Mutating an antibody Fv against a plasmid stabilization protein

The target is a plasmid stabilization protein: MEKDRFNEKFVCLSQENLKAEILSIEKHIPLFKNDIKKIKDKNILLRILWVMFEIEDDYTKGAMKKSDLRGIRTYKFYIDTIYYRLAYYAVEDKKDISIVFLSIEKREDIYDKLKIYFSKKKTLLKEIKKYGL

The starting Fv, numbered sequentially along each chain: VH: EVQLVESGGGLVQPGGSLRLSCAASGFRRRIREIHWVRQAPGKGLEWVASIFTIISSTSYADSVKGRFTISADTSKNTAYLQMNSLRAEDTAVYYCARLRRTFSEYSDTPSSEYFDYWGQGTLVTVSS VL: DIQMTQSPSSLSASVGDRVTITCRASQSISSRLAWYQQKPGKAPKLLIYSASTLYSGVPSRFSGSRSGTDFTLTISSLQPEDFATYYCQQSYSDLFTFGQGTKVEIK

The predicted pose of the binder on its target:
């Protein structure tokens, strides 16, 4: 009932239109783009879009990581019975908020995924942190 | 400072037209969903129209359908209400408001929609 | 259209009183209801959303509840700044509707 009414507003959107909107909202790294490209379900894409809007409204909604990936936040959400995690970097500088979307992953430890990715792309990590501090 | 500011109200004869503007400033991101809500003198609130800018989806109250057109210019972070064929019963203070949606952790649908920012309104008087 | 019937249309109360305002929906709307406060010459201000969730910065003397299609706004101890008109608003359908309002006046 509720799902049908909400989805009726978006019935005209194609999978490709939803992906285009997701990728136009904010800065992101190639890992995030590739993660979005793999998703075929419009309902999952629509939920991700709304989660990204929630994060842009309040970047503190995601839990902050403390280790060598400090500054990265993850926001958990369900779709049906499956947990998803959306990782992003967010920092506030003089009332300006910089957000970079990093990755989305099911039930896997997204932190380990990011550690592997950034071990091979340290220059990119430095650029992301430059927008933060 | 975060603000919504309406403009374009005034006195108009029945059958006439007016164009209202709702300019958003101080928001970190472009406004995604703007609504118009009106209040006739001494009366309650009446929802009028909405636009969801991402997909250009519009909705209208039956009382204004066919006469009013809502639109947005996202580059100016501004929404518009074109009001045609105006009637005496359209006399009201017109507010624009930003809609927020919440989601349940266990549901794909919003659990509630609410207006968290409102403009101060612009008066439209339709009188011969 | 989903109609929202507010009661009472007005009430008089003293500072410190417990005030209860009711909205009834013409059909099930789940918990998709918000409460607003409006003072003369001012835009409405959000108090409660999702039937019972207090908006940030709103005093804890305000609360909301739901029983079926009946929704209640309660002010536990009325303060001088609470004399205003209160509106409920359903968001279950795309055609949002407001209750007709409840004016709370100084006794």
């Amino acid at each position: 009932m509720e799902k049908d009414r909400f989805n009726e507003k978006f019935v005209c959107l194609s999978q490709e239109n939803l992906k285009a909107e997701i990728l136009s909202i904010e800065k992101h790294i190639p890992l995030f783009k590739n993660d979005i490209k793999k998703i075929k379900d419009k309902n999952i894409l629509l939920r991700i879009l709304w989660v990204m809007f929630e994060i842009e409204d309040d970047y503190t909604k995601g839990a902050m990581k403390k280790s060598d990936l400090r500054g990265i936040r993850t926001y958990k959400f369900y779709i049906d019975t499956i947990y998803y995690r959306l990782a992003y970097y967010a920092v506030e500088d003089k009332k300006d908020i910089s957000i970079v979307f990093l990755s989305i992953e099911k039930r896997e430890d997204i932190y380990d995924k990011l550690k592997i990715y950034f071990s091979k792309k340290k220059t990119l990590l430095k650029e992301i942190k430059k927008y933060g501090l | 400072e975060v603000q919504l500011v309406e403009s374009g109200g005034g006195l108009v004869q029945p059958g006439g037209s007016l164009r209202l503007s709702c300019a958003a400033s101080g928001f970190r991101r472009r406004i995604r969903e703007i609504h118009w809500v009106r209040q006739a003198p001494g009366k309650g609130l009446e929802w009028v129209a909405s636009i969801f800018t991402i997909i250009s989806s519009t909705s209208y109250a039956d009382s204004v359908k066919g006469r009013f057109t809502i639109s947005a210019d996202t580059s100016k972070n501004t929404a518009y209400l074109q009001m045609n064929s105006l009637r005496a019963e359209d006399t009201a203070v017109y507010y624009c408001a930003r809609l927020r949606r919440t989601f349940s952790e266990y549901s794909d649908t919003p659990s509630s929609e609410y207006f968290d920012y409102w403009g101060q309104g612009t008066l439209v008087t339709v009188s011969s | 259209d989903i109609q929202m019937t507010q009661s009472p249309s007005s009430l008089s109360a003293s500072v410190g009183d417990r005030v209860t305002i009711t909205c009834r929906a013409s059909q099930s709307i789940s918990s998709r209801l918000a409460w607003y406060q409006q003072k003369p010459g001012k835009a409405p201000k959000l108090l409660i959303y999702s039937a019972s969730t207090l908006y940030s910065g709103v005093p804890s003397r305000f609360s909301g509840s739901r029983s079926g299609t009946d929704f209640t706004l309660t002010i536990s101890s009325l303060q001088p700044e609470d004399f205003a008109t209160y509106y409920c608003q359903q968001s279950y359908s795309d055609l949002f509707t407001f209750g007709q309002g409840t004016k709370v006046e100084i006794k």

Every structure and binding outcome here is a computed prediction, not a measurement.

1. Taken on its own, heavy-chain E33Q is predicted to disfavor binding. Glu33, in CDR-H1, only grazes target Lys9, and with glutamine there the Fv cannot be placed reliably on the target. The mutation keeps the side chain's size but removes its negative charge, so attraction to the lysine may matter, although so faint a contact is a thin explanation. The starting design remains the incumbent.

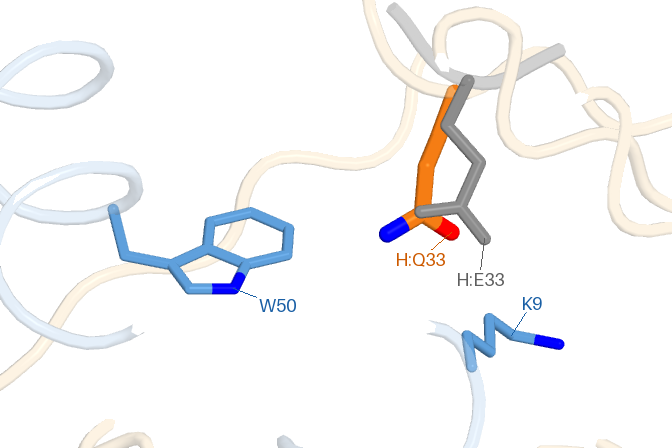
Heavy-chain E33Q beside target Lys9 and Trp50, with the old side chain gray, the new one orange and target residues blue. In every panel, a dashed line is a polar contact in that particular model; some don't hold up in repeat predictions, and the text doesn't count them.

2. Predicted binding by the heavy-chain T109F variant surpasses that of the incumbent. In CDR-H3, Thr109 rests against target Glu2 and Lys3. Phenylalanine keeps those partners and also reaches target Phe6, plausibly burying more nonpolar surface. Elsewhere, light-chain Arg32 gains a salt bridge to target Glu2, while heavy-chain Ser104 loses a backbone hydrogen bond to target Arg47. T109F is carried forward.

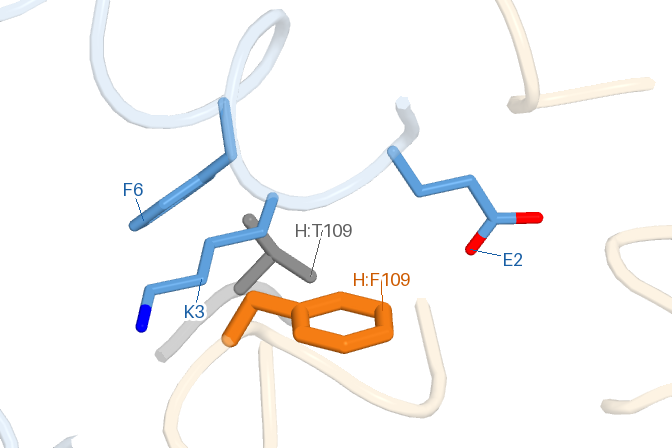
Heavy-chain T109F with target Glu2, Lys3 and Phe6.

3. One would expect the heavy-chain R30N + S107T + F109D variant to bind more weakly than the incumbent. Asn30 drops a marginal contact with target Glu21, and Thr107 lies against target Glu54 where serine made a backbone hydrogen bond to target Arg47. Asp109 leaves the target's Glu2, Lys3 and Phe6, pairing with its Lys61 but sitting near its negative Glu54. The Fv shifts, and heavy-chain Asp108 loses target Lys3. Release of the target's N-terminus is a plausible cause, but no mutation is isolated.

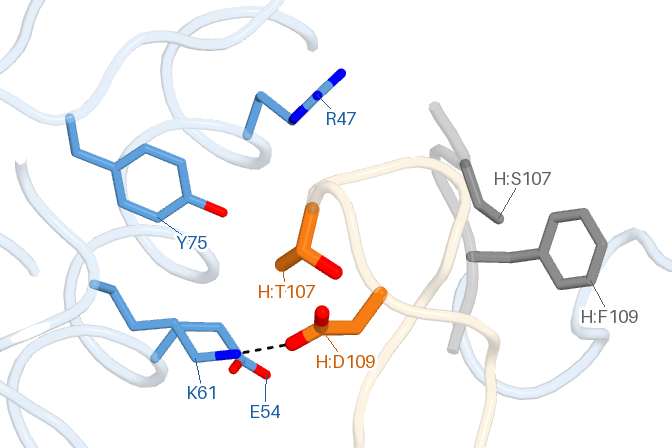
Heavy-chain S107T + F109D with target Arg47, Glu54, Lys61 and Tyr75, the old binder superimposed on the new pose.

4. For this binder, heavy-chain R29S + Y106V + light-chain S30L is modelled as binding-neutral. Heavy-chain Ser29 still touches target Glu56 but lacks arginine's salt bridges to it and to target Glu26. The smaller heavy-chain Val106 only brushes target Tyr78, and light-chain Leu30 gives up a faint contact with target Glu2. Heavy-chain Arg28 gains packing against target Ile99. The lost contacts may be dispensable here, or offset by that gain. The incumbent is unchanged.

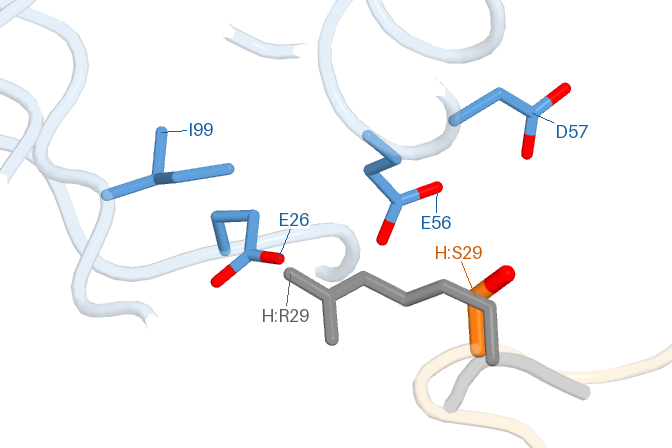
Heavy-chain R29S with target Glu26, Glu56, Asp57 and Ile99.

5. Taken together, heavy-chain R32D + S107A appears in the prediction to favor binding. Asp32 gives up arginine's salt bridge to target Asp57 and lies against target Trp50 as well as Phe53. Ala107 loses the backbone hydrogen bond to target Arg47. Meanwhile, CDR-H1 redistributes its contacts: heavy-chain Arg28 takes over the salt bridge to target Glu56 from heavy-chain Arg29 and reaches target Ile99, while Arg29 settles against target Phe53. This rearrangement may outweigh the losses, which include some CDR-H2 packing, though neither mutation can be credited alone. Both are carried forward.

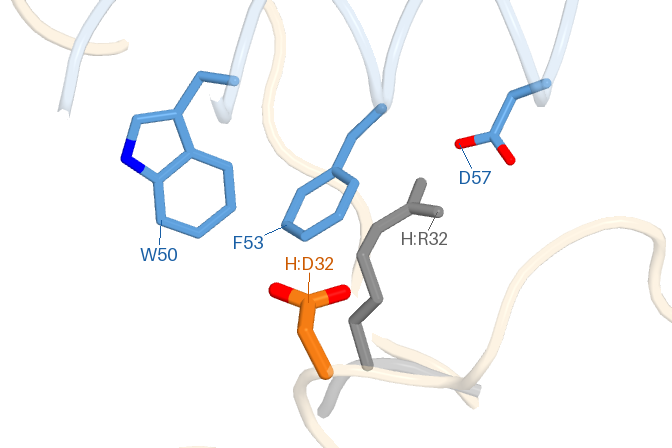
Heavy-chain R32D with target Trp50, Phe53 and Asp57.

6. Computed binding by the heavy-chain R29K + D32T variant trails far behind that of the incumbent. Arg29 now lies along the target's Phe53 and Glu56 and pairs with its Asp57. Lysine stays against Glu56 but pairs with target Glu26 instead, and Thr32 keeps target Phe53 while losing Trp50. Heavy-chain Arg28 also loses target Ile99, and heavy-chain Phe109 loses target Phe6. Lysine has arginine's charge without its flat guanidinium group, which may matter beside an aromatic ring, but either mutation could be responsible.

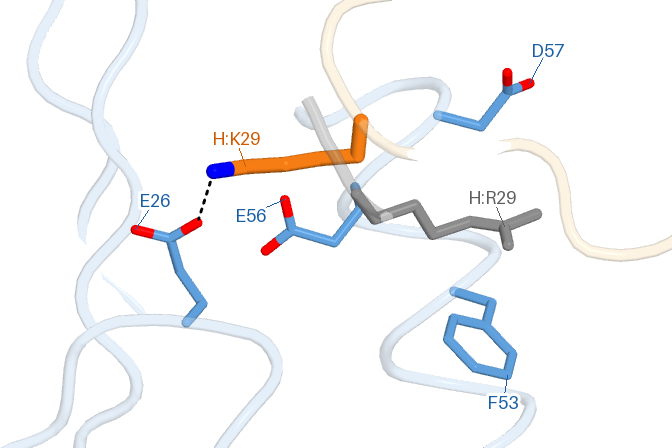
Heavy-chain R29K with target Glu26, Phe53, Glu56 and Asp57.

7. Taken on its own, heavy-chain R30S is predicted to disfavor binding. In the incumbent, Arg30 of CDR-H1 forms a salt bridge with target Glu21. Serine, short and uncharged, finds no lasting partner, and new packing of heavy-chain Ile54 against target Phe53 does not make up the difference. Because only one residue changes, this is reasonable evidence that the charge pair contributes.

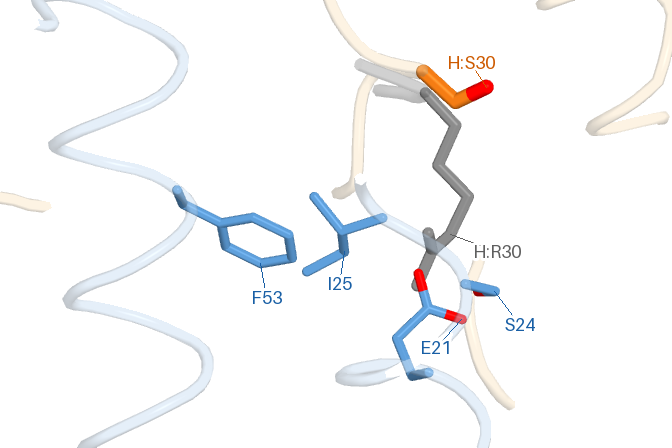
Heavy-chain R30S with target Glu21, Ser24, Ile25 and Phe53.

8. One would expect the heavy-chain R28M + D108V variant to bind far more weakly than the incumbent. Arg28 pairs with the target's Glu26 and Glu56, lies against its Ile97 and Ile99, and hydrogen-bonds to the Ile97 backbone. Methionine, long but uncharged, keeps none of this. Asp108 pairs with the target's Lys3, touches its Ile79 and hydrogen-bonds to its Asp80 backbone, whereas valine ends up against target Asn43. The Fv moves, and heavy-chain Arg29 loses target Asp57. Removing polar anchors from both CDR-H1 and CDR-H3 probably explains the drop, in unknown shares.

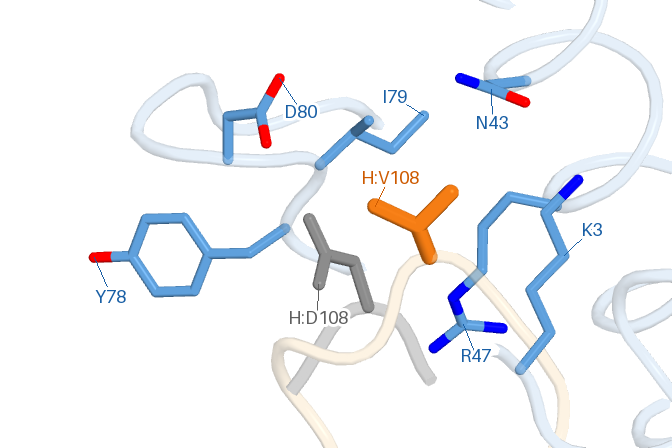
Heavy-chain D108V with target Lys3, Asn43, Arg47, Tyr78, Ile79 and Asp80.

9. For this binder, heavy-chain R29F is predicted to hinder binding severely. Phenylalanine cannot pair with target Asp57, and it does not take up arginine's place against target Phe53 and Glu56 either. The surrounding loop rearranges: heavy-chain Ile31 meets target Leu49 and Trp50, but heavy-chain Arg28 comes away from target Ile97 and Ile99. Serine was tolerated at position 29 in trial 4, when heavy-chain Arg32 was there to pair with Asp57. Arg29 may have become important by inheriting that role, so tolerance in one background need not carry into another.

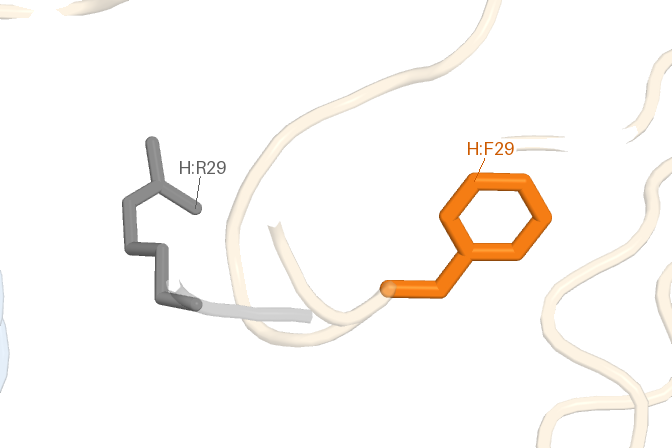
Heavy-chain R29F, the old binder superimposed on the new pose, with no target residue near enough to draw.

10. Modelled binding by the heavy-chain R29I + light-chain Y92L variant falls far below that of the incumbent. Isoleucine removes the charge that paired with target Asp57. In CDR-L3, leucine replaces a tyrosine that touches target Glu2 and makes a backbone hydrogen bond to target Arg5. The variant has no dependable placement, so its contacts cannot be read. Trial 9 makes the loss of heavy-chain Arg29 the likelier cause, leaving the light-chain effect unknown.

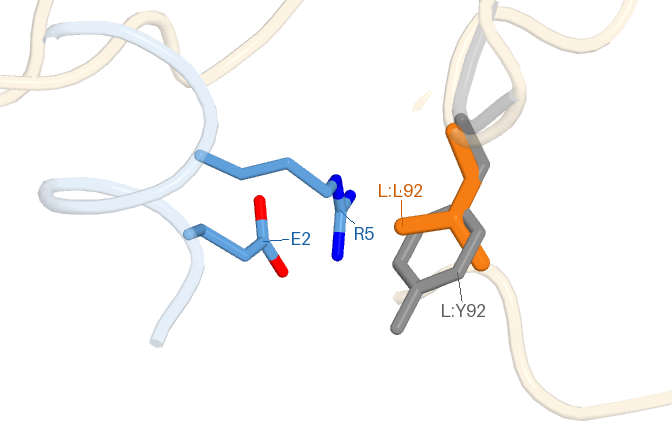
Light-chain Y92L with target Glu2 and Arg5, the variant superimposed on the earlier design's pose.

11. Taken as a set, heavy-chain D32R + T102R + F109P is computed to disfavor binding strongly. The restored Arg32 loses target Trp50 and pairs with target Glu56. Arg102 turns threonine's slight contact with target Glu54 into a salt bridge, but lies near the positive target Lys61. Pro109 merely skims target Glu2, losing the ring's contacts with target Lys3 and Phe6. In the altered pose, heavy-chain Arg28 loses its salt bridges to target Glu26 and Glu56. The new charge pairs may therefore come at the expense of more useful ones.

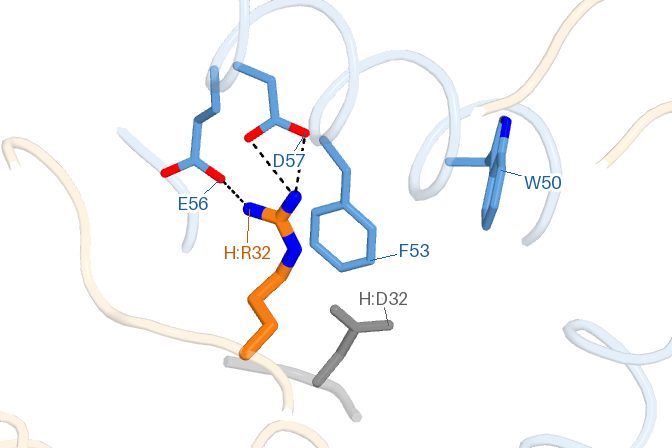
Heavy-chain D32R with target Trp50, Phe53, Glu56 and Asp57.

12. One would expect the heavy-chain D32R + T102I + F109T variant to bind much more weakly than the incumbent. Arg32 pairs with target Glu56 and Asp57, while neither Ile102 nor Thr109 holds a steady contact. Again the Fv shifts, and heavy-chain Arg28 loses target Glu26 and Glu56. The repetition suggests that Arg32 competes with Arg28 for the acidic patch. Both trials also remove heavy-chain Phe109 and change position 102, however, so the causes remain entangled.

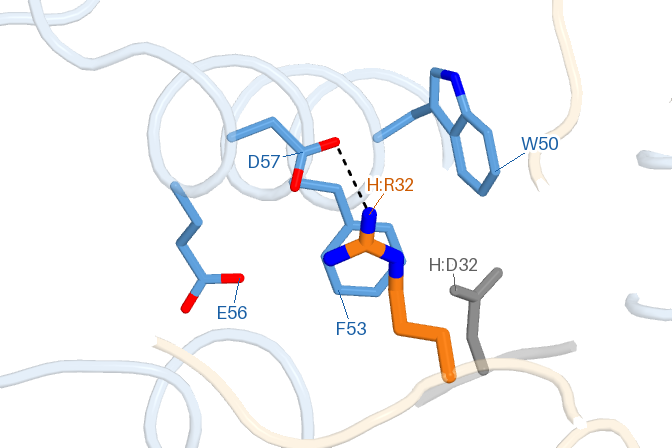
Heavy-chain D32R among target Trp50, Phe53, Glu56 and Asp57.

13. For this binder, heavy-chain F52Y + I55F is predicted to hinder binding. In CDR-H2, Phe52 sits against a hydrophobic patch formed by target Phe10, Leu13 and Trp50. Tyrosine keeps the aromatic partners but loses Leu13, and Phe55 touches only Leu13, just as isoleucine did. Heavy-chain Phe109 also loses target Phe6. The added bulk brings no new partners and may disturb how the Fv is seated.

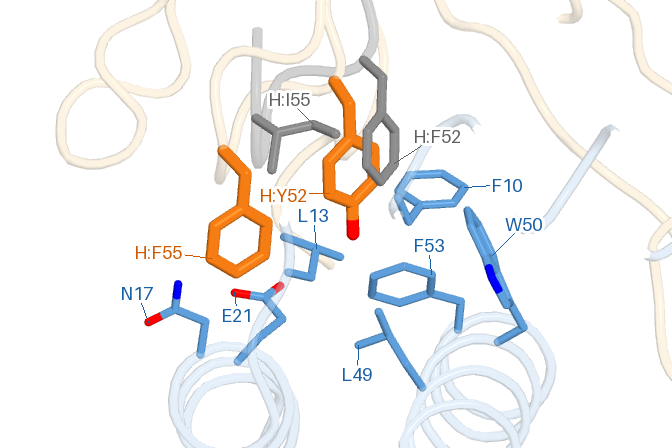
Heavy-chain F52Y + I55F with target residues including Phe10, Leu13, Trp50 and Phe53.

14. Predicted binding by the heavy-chain F52N + S104D + light-chain R32Y variant surpasses that of the incumbent. Heavy-chain Asn52 retains only target Phe10, while nearby heavy-chain Ile54 picks up target Leu13. Heavy-chain Asp104 makes a backbone hydrogen bond to target Arg47, where serine had no stable contact, and its negative charge may suit that neighbor. Light-chain Tyr32 exchanges a salt bridge with target Glu2 for packing against target Lys3. Some packing is lost too, including that of heavy-chain Arg101 against target Trp50, and the contacts single out no cause. All three mutations are carried forward.

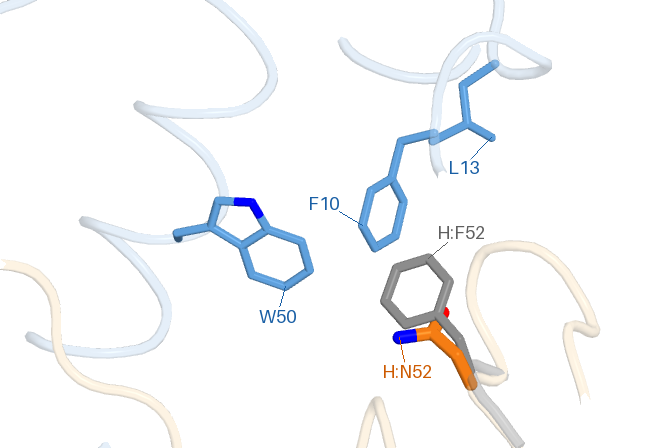
Heavy-chain F52N with target Phe10, Leu13 and Trp50.

15. Taken together, heavy-chain D104K + F109S is predicted to disfavor binding heavily. Lys104 reverses the charge at a position that contacts target Arg47, and Ser109 removes the ring that now rests against target Lys3 and Asp4. No reliable pose emerges. Charge repulsion and lost packing are both plausible, but can be inferred only from the old contacts. The incumbent stands.

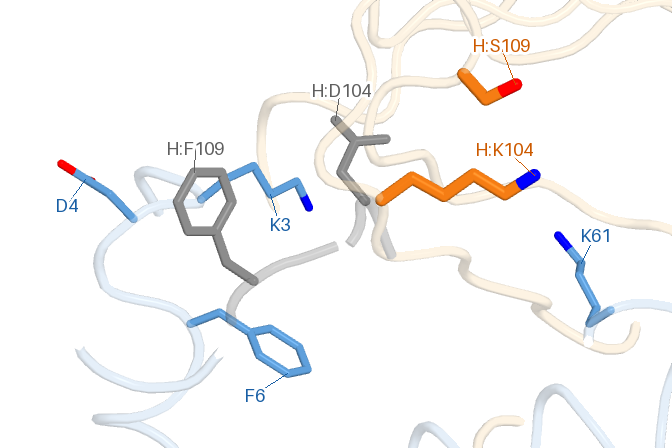
Heavy-chain D104K + F109S with target Lys3, Asp4, Phe6 and Lys61, the variant superimposed on the earlier design's pose.

The best design is the variant from trial 14, which is predicted to bind far better than the start. It carries heavy-chain R32D + F52N + S104D + S107A + T109F + light-chain R32Y: VH: EVQLVESGGGLVQPGGSLRLSCAASGFRRRIDEIHWVRQAPGKGLEWVASINTIISSTSYADSVKGRFTISADTSKNTAYLQMNSLRAEDTAVYYCARLRRTFDEYADFPSSEYFDYWGQGTLVTVSS VL: DIQMTQSPSSLSASVGDRVTITCRASQSISSYLAWYQQKPGKAPKLLIYSASTLYSGVPSRFSGSRSGTDFTLTISSLQPEDFATYYCQQSYSDLFTFGQGTKVEIK

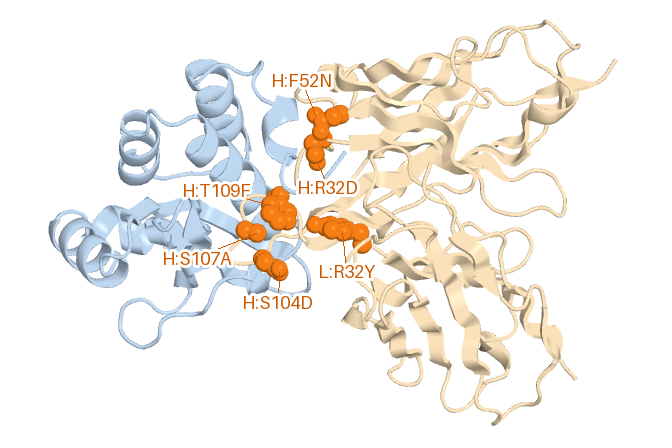
The whole final complex, with the target pale blue, the binder pale orange and side chains that differ from the start as orange spheres.

The predictions favor a row of CDR-H1 arginines facing the target's acidic residues: heavy-chain Arg28 for Glu26 and Glu56, Arg29 for Asp57, and Arg30 for Glu21. Arginine probably suits these sites because it supplies charge while lying against nonpolar neighbors such as target Phe53, Ile97 and Ile99. Single mutations support positions 29 and 30. The case for Arg28, and for a short aspartate at heavy-chain position 32, rests on combinations.

At the target's N-terminus, they favor phenylalanine at heavy-chain position 109, the only gain isolated by a single mutation. The target's hydrophobic face around Phe6, Phe10, Leu13 and Trp50 is covered by nonpolar heavy-chain Ile54, Ile55 and Phe103, with a smaller residue acceptable at position 52. Around it, heavy-chain Arg98 and Arg100 pair with target Asp57, heavy-chain Glu113 with target Lys3, and light-chain Asp94 with target Lys9, though these positions are untested.

The predictions argue against replacing the arginines at heavy-chain positions 28 to 30 in this design, or giving up the ring at 109. More tentatively, they disfavor arginine at heavy-chain position 32, extra bulk at 52 and 55, a positive charge at 104 and a nonpolar replacement for Asp108.